Engineer: The site has a phenylalanine on a β-strand, with the binder's leucines gathered around it. It belongs to a bacterial GIY-YIG domain-containing protein, and we start from an 89-residue helical minibinder.

Target: MGTRSYYVYILASRIGGTLYTGVTNDLMRRVAEHRAKISDSFTKRYGVTRLVYFEVFEQVEQAIHREKRLKK

Starting binder: DVIQEIIDLLKEQGRPEMEFLFKSLVESVRDIKEFRKDYTKKELREDMRLLRQGLKNLFKQFKSQVSSKKAVKKMGKKMKKAMKELFSQ

Here is the predicted structure of the unmutated complex.
Amino acid sequence: MGTRSYYVYILASRIGGTLYTGVTNDLMRRVAEHRAKISDSFTKRYGVTRLVYFEVFEQVEQAIHREKRLKK
Amino acid sequence: DVIQEIIDLLKEQGRPEMEFLFKSLVESVRDIKEFRKDYTKKELREDMRLLRQGLKNLFKQFKSQVSSKKAVKKMGKKMKKAMKELFSQ
């Protein structure tokens, strides 16, 4: 039986050190979606698209609690 | 190339999501190294700290999902070597 997975992840911009923290049940798709938004030079330089961290949980509540702590 | 060896092992174990995530993290490390001068010392240290922990978390996930103790031991050795190479200098 497959185990559901929930991900807390952090994306970083290339310039400026901007971080985005999120939760998803499909990290591969979510990362692909963020990368697909890179269509101009501004988004490429300042867009928050580079995966720098993830953590896996079996329960969505755990991921949400972790997300809140990471956003502090 | 230990990075390719890890990729091959992830494919071998039927873990395409982990393969994608591993490649994504490695790409992030290499990109930061290539454009190092665009970062403050603080930003560089923080991003590298996150990336190091993210790769450790990937191995933790591999350990939890893969039943073969041989494969887990092999991945652990390869990941340790990869971490040294990726985060050197």

Analyst: That is target Phe54, met by the binder's second and third helices. All structures and outcomes here come from computational assessment of the interface, not from experiment.

Engineer: The first trial makes the binder mutations Glu43→Val and Asn57→Asp. Glu43 rests against target Gly17, and Asn57 hydrogen-bonds to target Tyr53 and the Phe54 backbone.

Analyst: Predicted affinity decreases sharply, and no reliable complex emerges. Aspartate lacks asparagine's hydrogen-bond donor, which may matter beside a strand, though Val43 could share the blame.

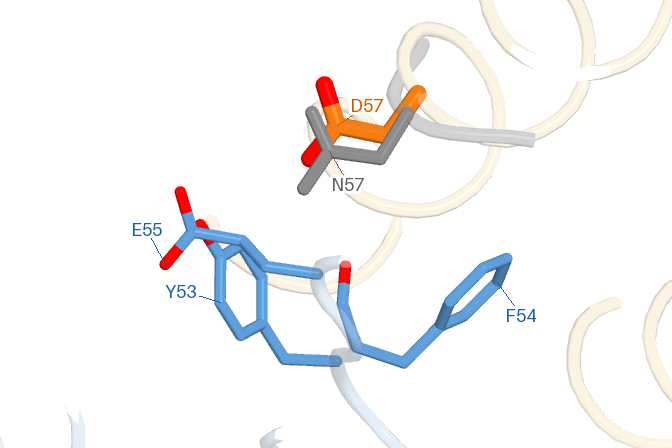
Asn57→Asp near target Tyr53 and Phe54, with the old side chain gray, the new one orange and the target blue. Only one of the repeated predictions is pictured each time, with dashes for its possible hydrogen bonds; a bond that most other predictions lack is treated as absent in the text.

Engineer: What about Ser24→Ala, Phe35→His and Glu46→Lys? Ser24 hydrogen-bonds to target Arg35 and touches Leu51, Phe35 grazes target Arg14, and Glu46 has no lasting partner.

Analyst: The calculation favors them, and all three carry forward. Ala24 only brushes its neighbors, but His35 settles against target Arg14 and Lys46 against Leu19. That added packing may outweigh the lost hydrogen bond.

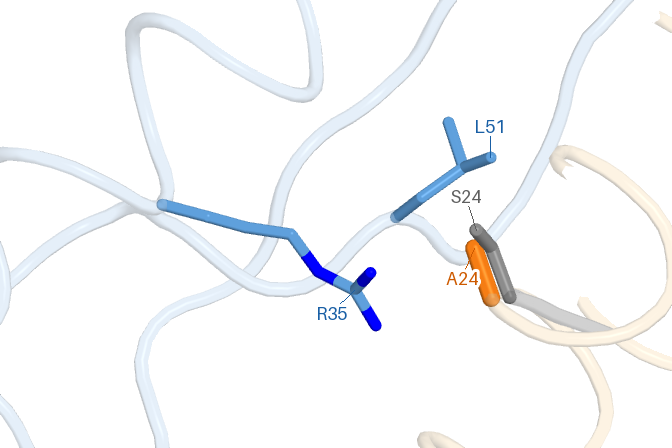
Ser24→Ala beside target Arg35 and Leu51.

Engineer: Next come Leu51→Ala and Gln61→Tyr. Binder Leu51 meets target Val52 through both side chain and backbone, and Gln61 touches target Val56.

Analyst: This variant is predicted to bind more weakly than the best design so far. Ala51 keeps the backbone hydrogen bond but loses the packing, a likely cost, while Tyr61 gains no new partner.

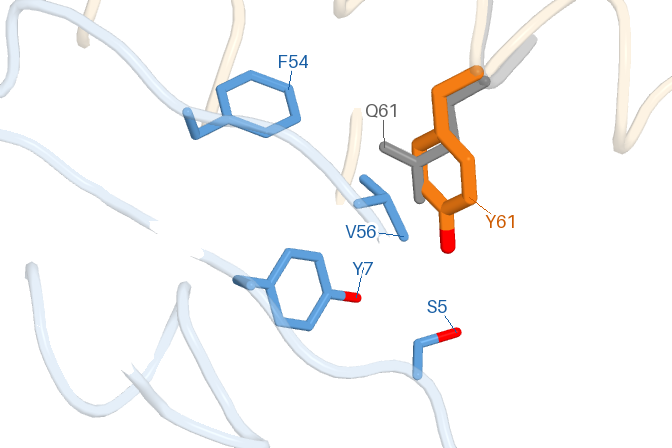
Gln61→Tyr with target Tyr7, Phe54 and Val56.

Engineer: And Leu25→Phe, Ser28→Trp and Leu50→His? Leu25 covers target Leu51, Val52 and Phe54. Ser28 touches target Arg50 and hydrogen-bonds to the Leu51 backbone. Leu50 sits on target Ile10, Val52 and Tyr53.

Analyst: They are predicted to be severely damaging, leaving no trustworthy binding arrangement. Two larger rings may crowd the strand, and histidine brings polarity to a greasy patch.

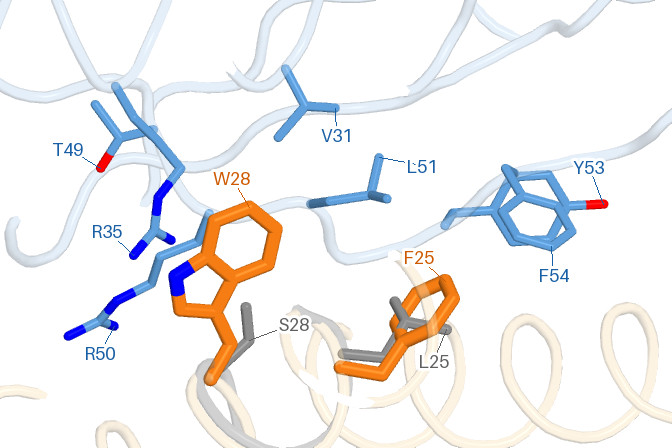
Leu25→Phe and Ser28→Trp near target Arg50, Leu51 and Phe54.

Engineer: Consider Leu21→Ile, Ala24→Ser and Ser28→Gly. Leu21 contacts target Leu27 and Phe54, Ala24 skims target Arg35 and Leu51, and Ser28 bonds to the strand.

Analyst: The calculation strongly disfavors them. Ile21 keeps its partners and, like Ser24, touches target Leu51. Gly28, however, loses the hydrogen bond and may loosen the helix. Binder Lys46 also leaves target Leu19.

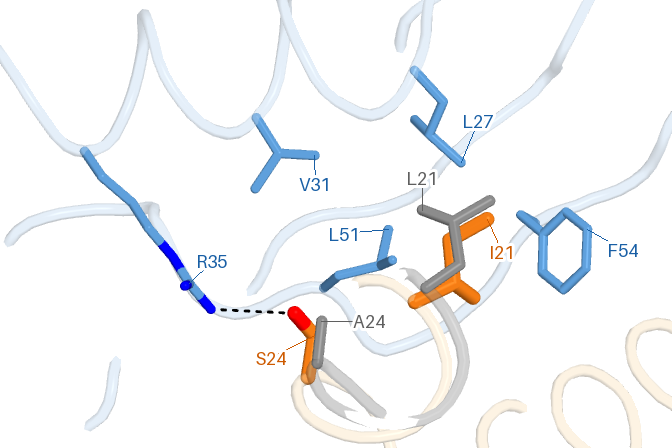
Leu21→Ile and Ala24→Ser with target Leu27, Leu51 and Phe54.

Engineer: What do Pro16→Glu and Asp47→Leu do? Pro16 just reaches target Met28, and Asp47 lies loosely by target Ala12 and Leu19.

Analyst: Predicted affinity increases, so both stay. Glu16 remains peripheral, while Leu47 lightly meets target Ala12, Gly17, Leu19 and Val52. Removing a charge from those nonpolar surroundings plausibly helps, and binder Ala24 now nestles against target Leu51.

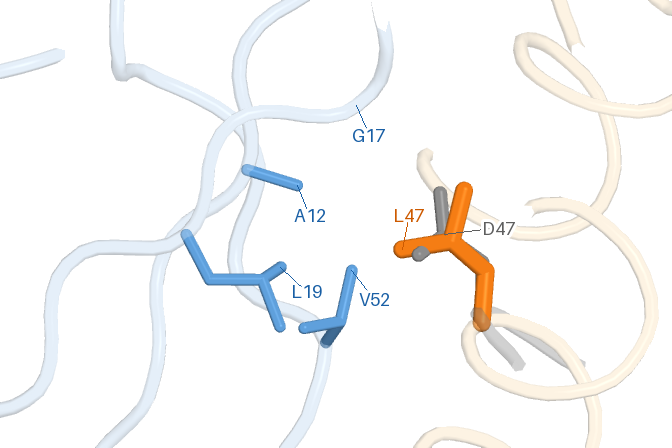
Asp47→Leu among target Ala12, Gly17, Leu19 and Val52.

Engineer: Now Phe20→Ile and Ile32→Leu. Phe20 spans target Met28, Val31 and Ala32, and Ile32 grazes target Val52.

Analyst: The pair is predicted to impair binding. Ile20 retains only Met28, and Leu32 has no stable contact. Isoleucine probably covers the target helix less fully than the ring.

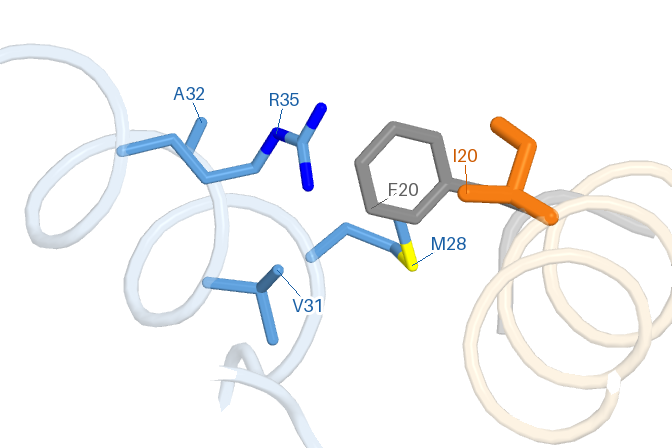
Phe20→Ile facing target Met28, Val31 and Ala32.

Engineer: Take Glu17→Lys, Leu21→Lys, Glu27→Met and Tyr39→Phe. Glu17 hydrogen-bonds to target Tyr7 and touches Met28, Leu21 meets target Leu27 and Phe54, and Glu27 forms a salt bridge with target Arg35. Tyr39 lines the target's Arg14 to Gly17 loop, bonding to its backbone.

Analyst: Predicted affinity falls steeply, with no dependable placement of the binder. Lys21 would put charge among hydrophobic residues and Met27 cannot form the salt bridge, but the causes aren't separable.

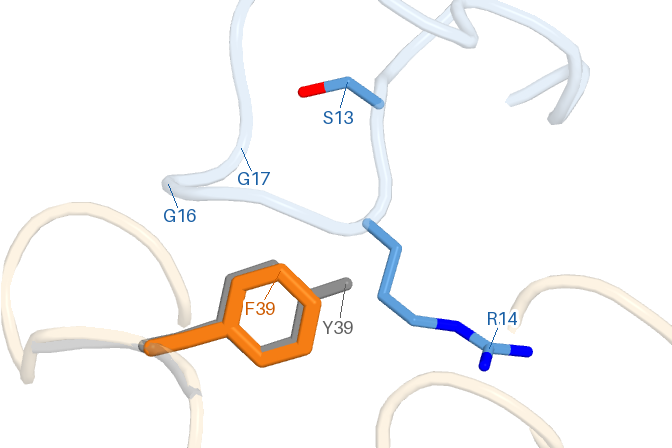
Tyr39→Phe, overlaid on the earlier design's pose, by target Arg14, Gly16 and Gly17.

Engineer: How about Leu25→Trp, Glu27→Gln and Leu51→Phe? The leucines share target Val52, Leu25 also meets target Leu51 and Phe54, and Glu27 pairs with Arg35.

Analyst: Much weaker binding is predicted. Trp25 loses Phe54 and only skims the rest, Gln27 gives up the salt bridge, and Phe51 touches Val52 without the backbone hydrogen bond. The bulky rings may keep the binder from seating closely.

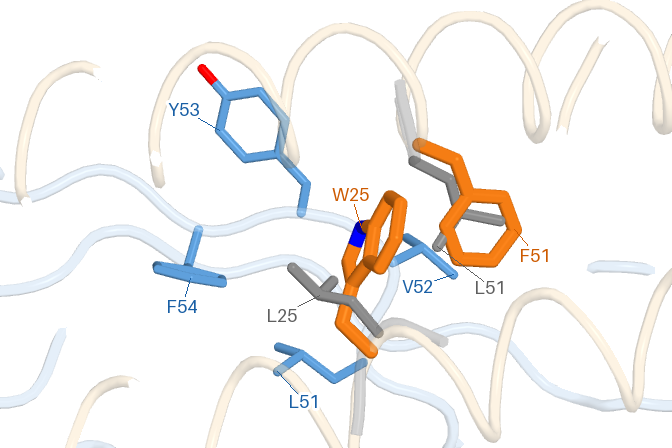
Leu25→Trp and Leu51→Phe along target Leu51, Val52 and Phe54.

Engineer: Another trial combines Asp31→Asn, His35→Gln, Leu50→Met and Leu58→Lys. Asp31 forms salt bridges with target Arg14 and Arg50, and His35 leans on Arg14. Leu50 covers target Ile10, Val52 and Tyr53, and Leu58 touches Phe54.

Analyst: This is heavily disfavored, and the calculation finds no convincing complex. Neutralizing Asp31 and putting a charge beside Phe54 are both plausible causes. Methionine can't be judged alone.

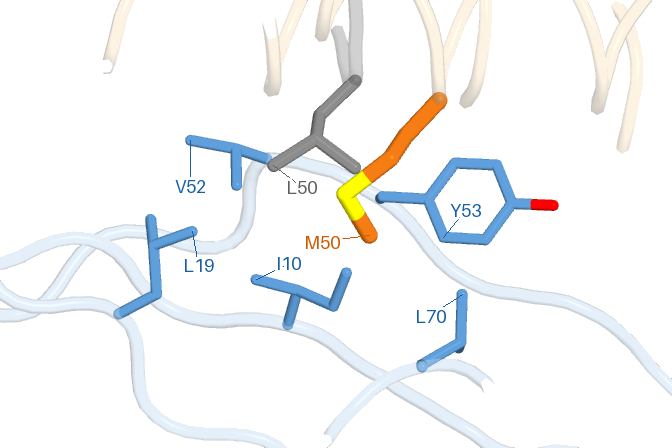
Leu50→Met near target Ile10, Val52 and Tyr53.

Engineer: Then Glu16→Asp, Ser28→Ala and Leu50→Glu? Glu16 brushes target Met28, Ser28 bonds to the target Leu51 backbone, and Leu50 occupies that same patch.

Analyst: They are predicted to impair binding greatly. Asp16 loses contact, Ala28 cannot make the hydrogen bond, and Glu50 hardly engages Ile10, Val52 or Tyr53. A carboxylate is probably costly on this nonpolar surface.

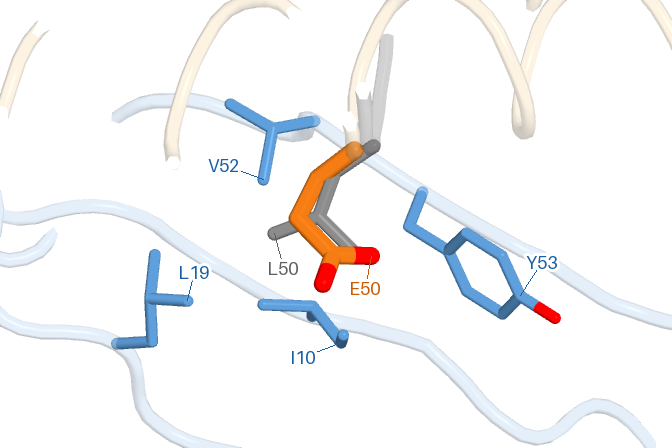
Leu50→Glu with target Ile10, Leu19, Val52 and Tyr53.

Engineer: What follows from Leu25→Trp, Glu27→Asp and Leu50→Phe? Both leucines touch target Val52 and its neighbors, and Glu27 pairs with Arg35.

Analyst: Predicted affinity decreases. Asp27 preserves the salt bridge, and Phe50 trades target Val52 for Leu19. Trp25 again loses Phe54, suggesting that it fits poorly.

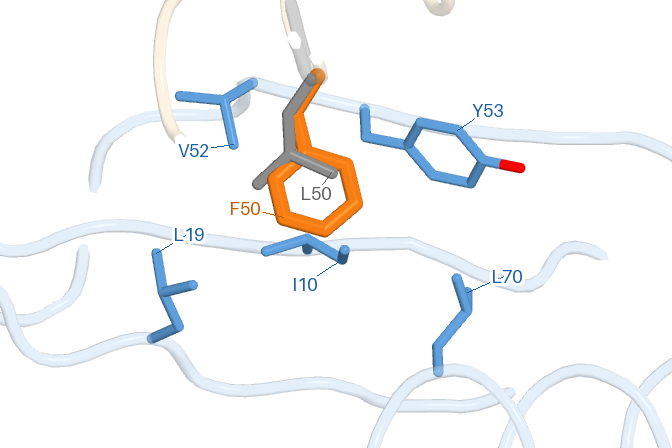
Leu50→Phe amid target Ile10, Leu19, Val52 and Tyr53.

Engineer: Suppose Phe20→Ile comes with Glu27→Lys. The old residues face the target helix, Phe20 at Met28, Val31 and Ala32, and Glu27 at Arg35.

Analyst: The calculation disfavors that pairing. Ile20 again reaches only Met28, and Lys27 finds no partner, as expected for a positive charge near arginine. Binder Asp31 also loses its salt bridge to target Arg50.

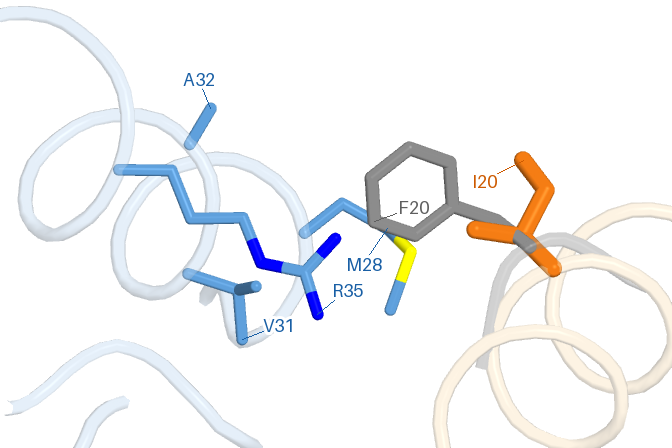
Phe20→Ile near target Met28, Val31, Ala32 and Arg35.

Engineer: Next are Arg15→Gly, Tyr39→Leu, Arg45→Lys and Gln61→Trp. Neither arginine has a regular target contact. Tyr39 lies along target Arg14, Gly16 and Gly17 with a backbone hydrogen bond, and Gln61 touches Val56.

Analyst: These are predicted to be advantageous, giving a new best design so far. Trp61 reaches target Tyr7, Phe54 and Val56, and binder Glu16 closes onto Met28. Leu39 keeps only Gly16, while Gly15 and Lys45 stay out of contact. The indole's broad coverage is the likeliest gain, though it isn't isolated.

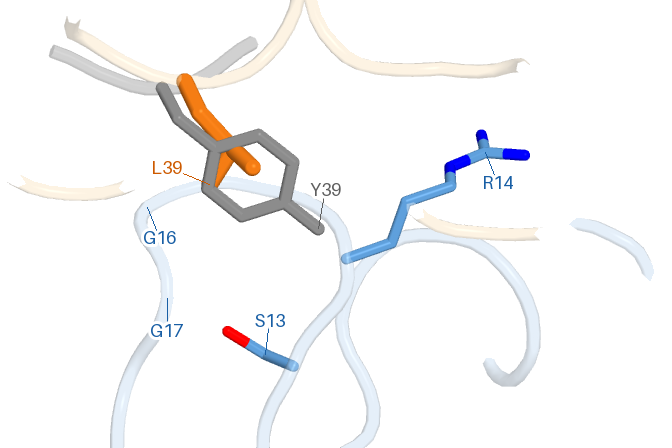
Tyr39→Leu beside target Arg14, Gly16 and Gly17.

Engineer: And Leu21→Arg, Ala24→Ser, Glu27→Gln and Leu58→Glu? Both leucines touch target Phe54, Leu21 also meets Leu27, Ala24 rests on target Leu51, and Glu27 pairs with Arg35.

Analyst: The variant is predicted to bind far more weakly. Arg21, Ser24 and Glu58 keep the same partners, but Gln27 loses Arg35 and several contacts with the target loop vanish. Burying charges against Phe54 is probably expensive even when the side chains fit.

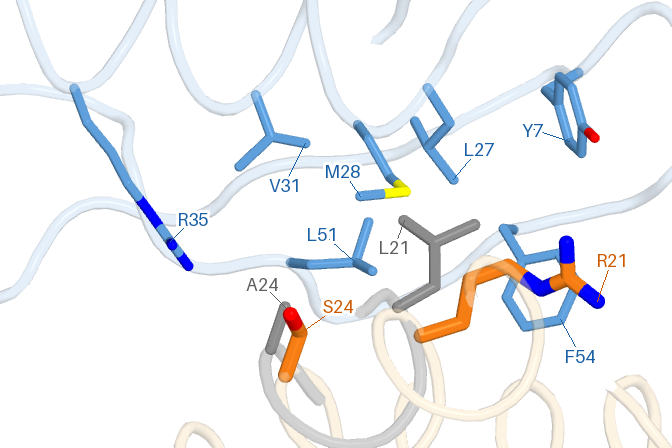
Leu21→Arg and Ala24→Ser with target Leu27, Leu51 and Phe54.

Engineer: What about Phe20→Leu and Leu21→Trp? Phe20 covers target Met28 and Val31, and Leu21 meets target Leu27 and Phe54.

Analyst: A large drop in affinity is predicted. Leu20 loses Val31, while Trp21 adds target Tyr7, Val31 and Leu51. The contacts alone don't explain so large a loss, though the indole may crowd the interface.

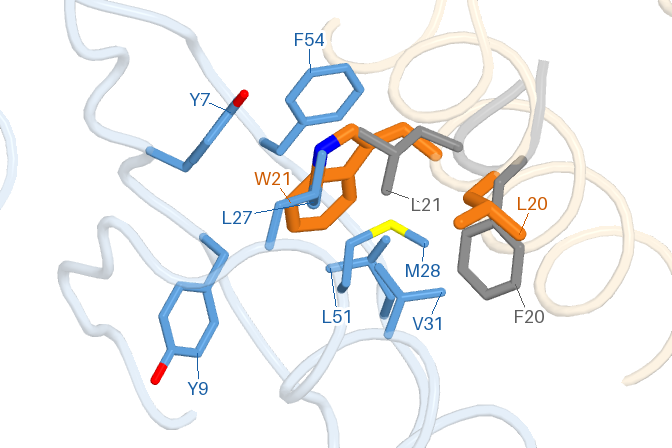
Leu21→Trp and Phe20→Leu among target Leu27, Met28, Val31 and Phe54.

Engineer: Which design is best overall?

Analyst: The one carrying Arg15→Gly, Pro16→Glu, Ser24→Ala, Phe35→His, Tyr39→Leu, Arg45→Lys, Glu46→Lys, Asp47→Leu and Gln61→Trp. It is predicted to bind much more tightly than the start, with a confidently modelled interface.

Final binder: DVIQEIIDLLKEQGGEEMEFLFKALVESVRDIKEHRKDLTKKELKKLMRLLRQGLKNLFKWFKSQVSSKKAVKKMGKKMKKAMKELFSQ

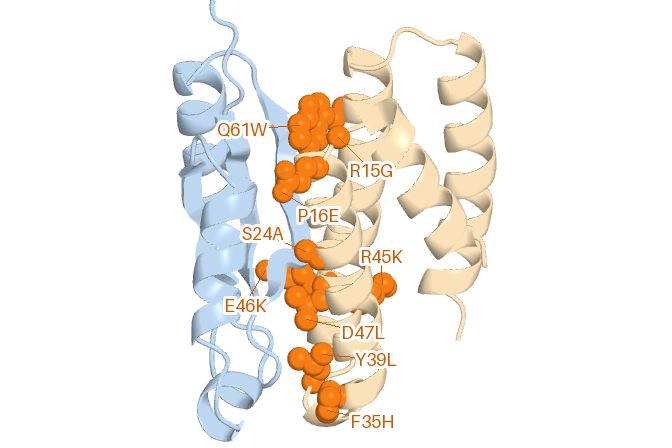
The final complex, target pale blue and binder pale orange, with side chains that differ from the start as orange spheres.

Engineer: So what does this target want from a binder?

Analyst: The predictions favor a hydrophobic center of binder leucines: 21, 25 and 58 around target Phe54, and 50 and 51 over Val52. Aromatics suit its edges, with Phe20 on target Met28 and Val31, and Trp61 across Tyr7, Phe54 and Val56.

They also favor hydrogen bonds to the target strand from Ser28, Asn57 and the binder's Leu51 backbone. Acidic side chains at 27, 31 and 38 complement target Arg35, Arg50 and Arg14, respectively.

Since mutations came in groups, each preference is an inference. The calculations argue against charges or bulky rings replacing the central leucines, smaller side chains at 20, and giving up the salt bridges or strand hydrogen bonds.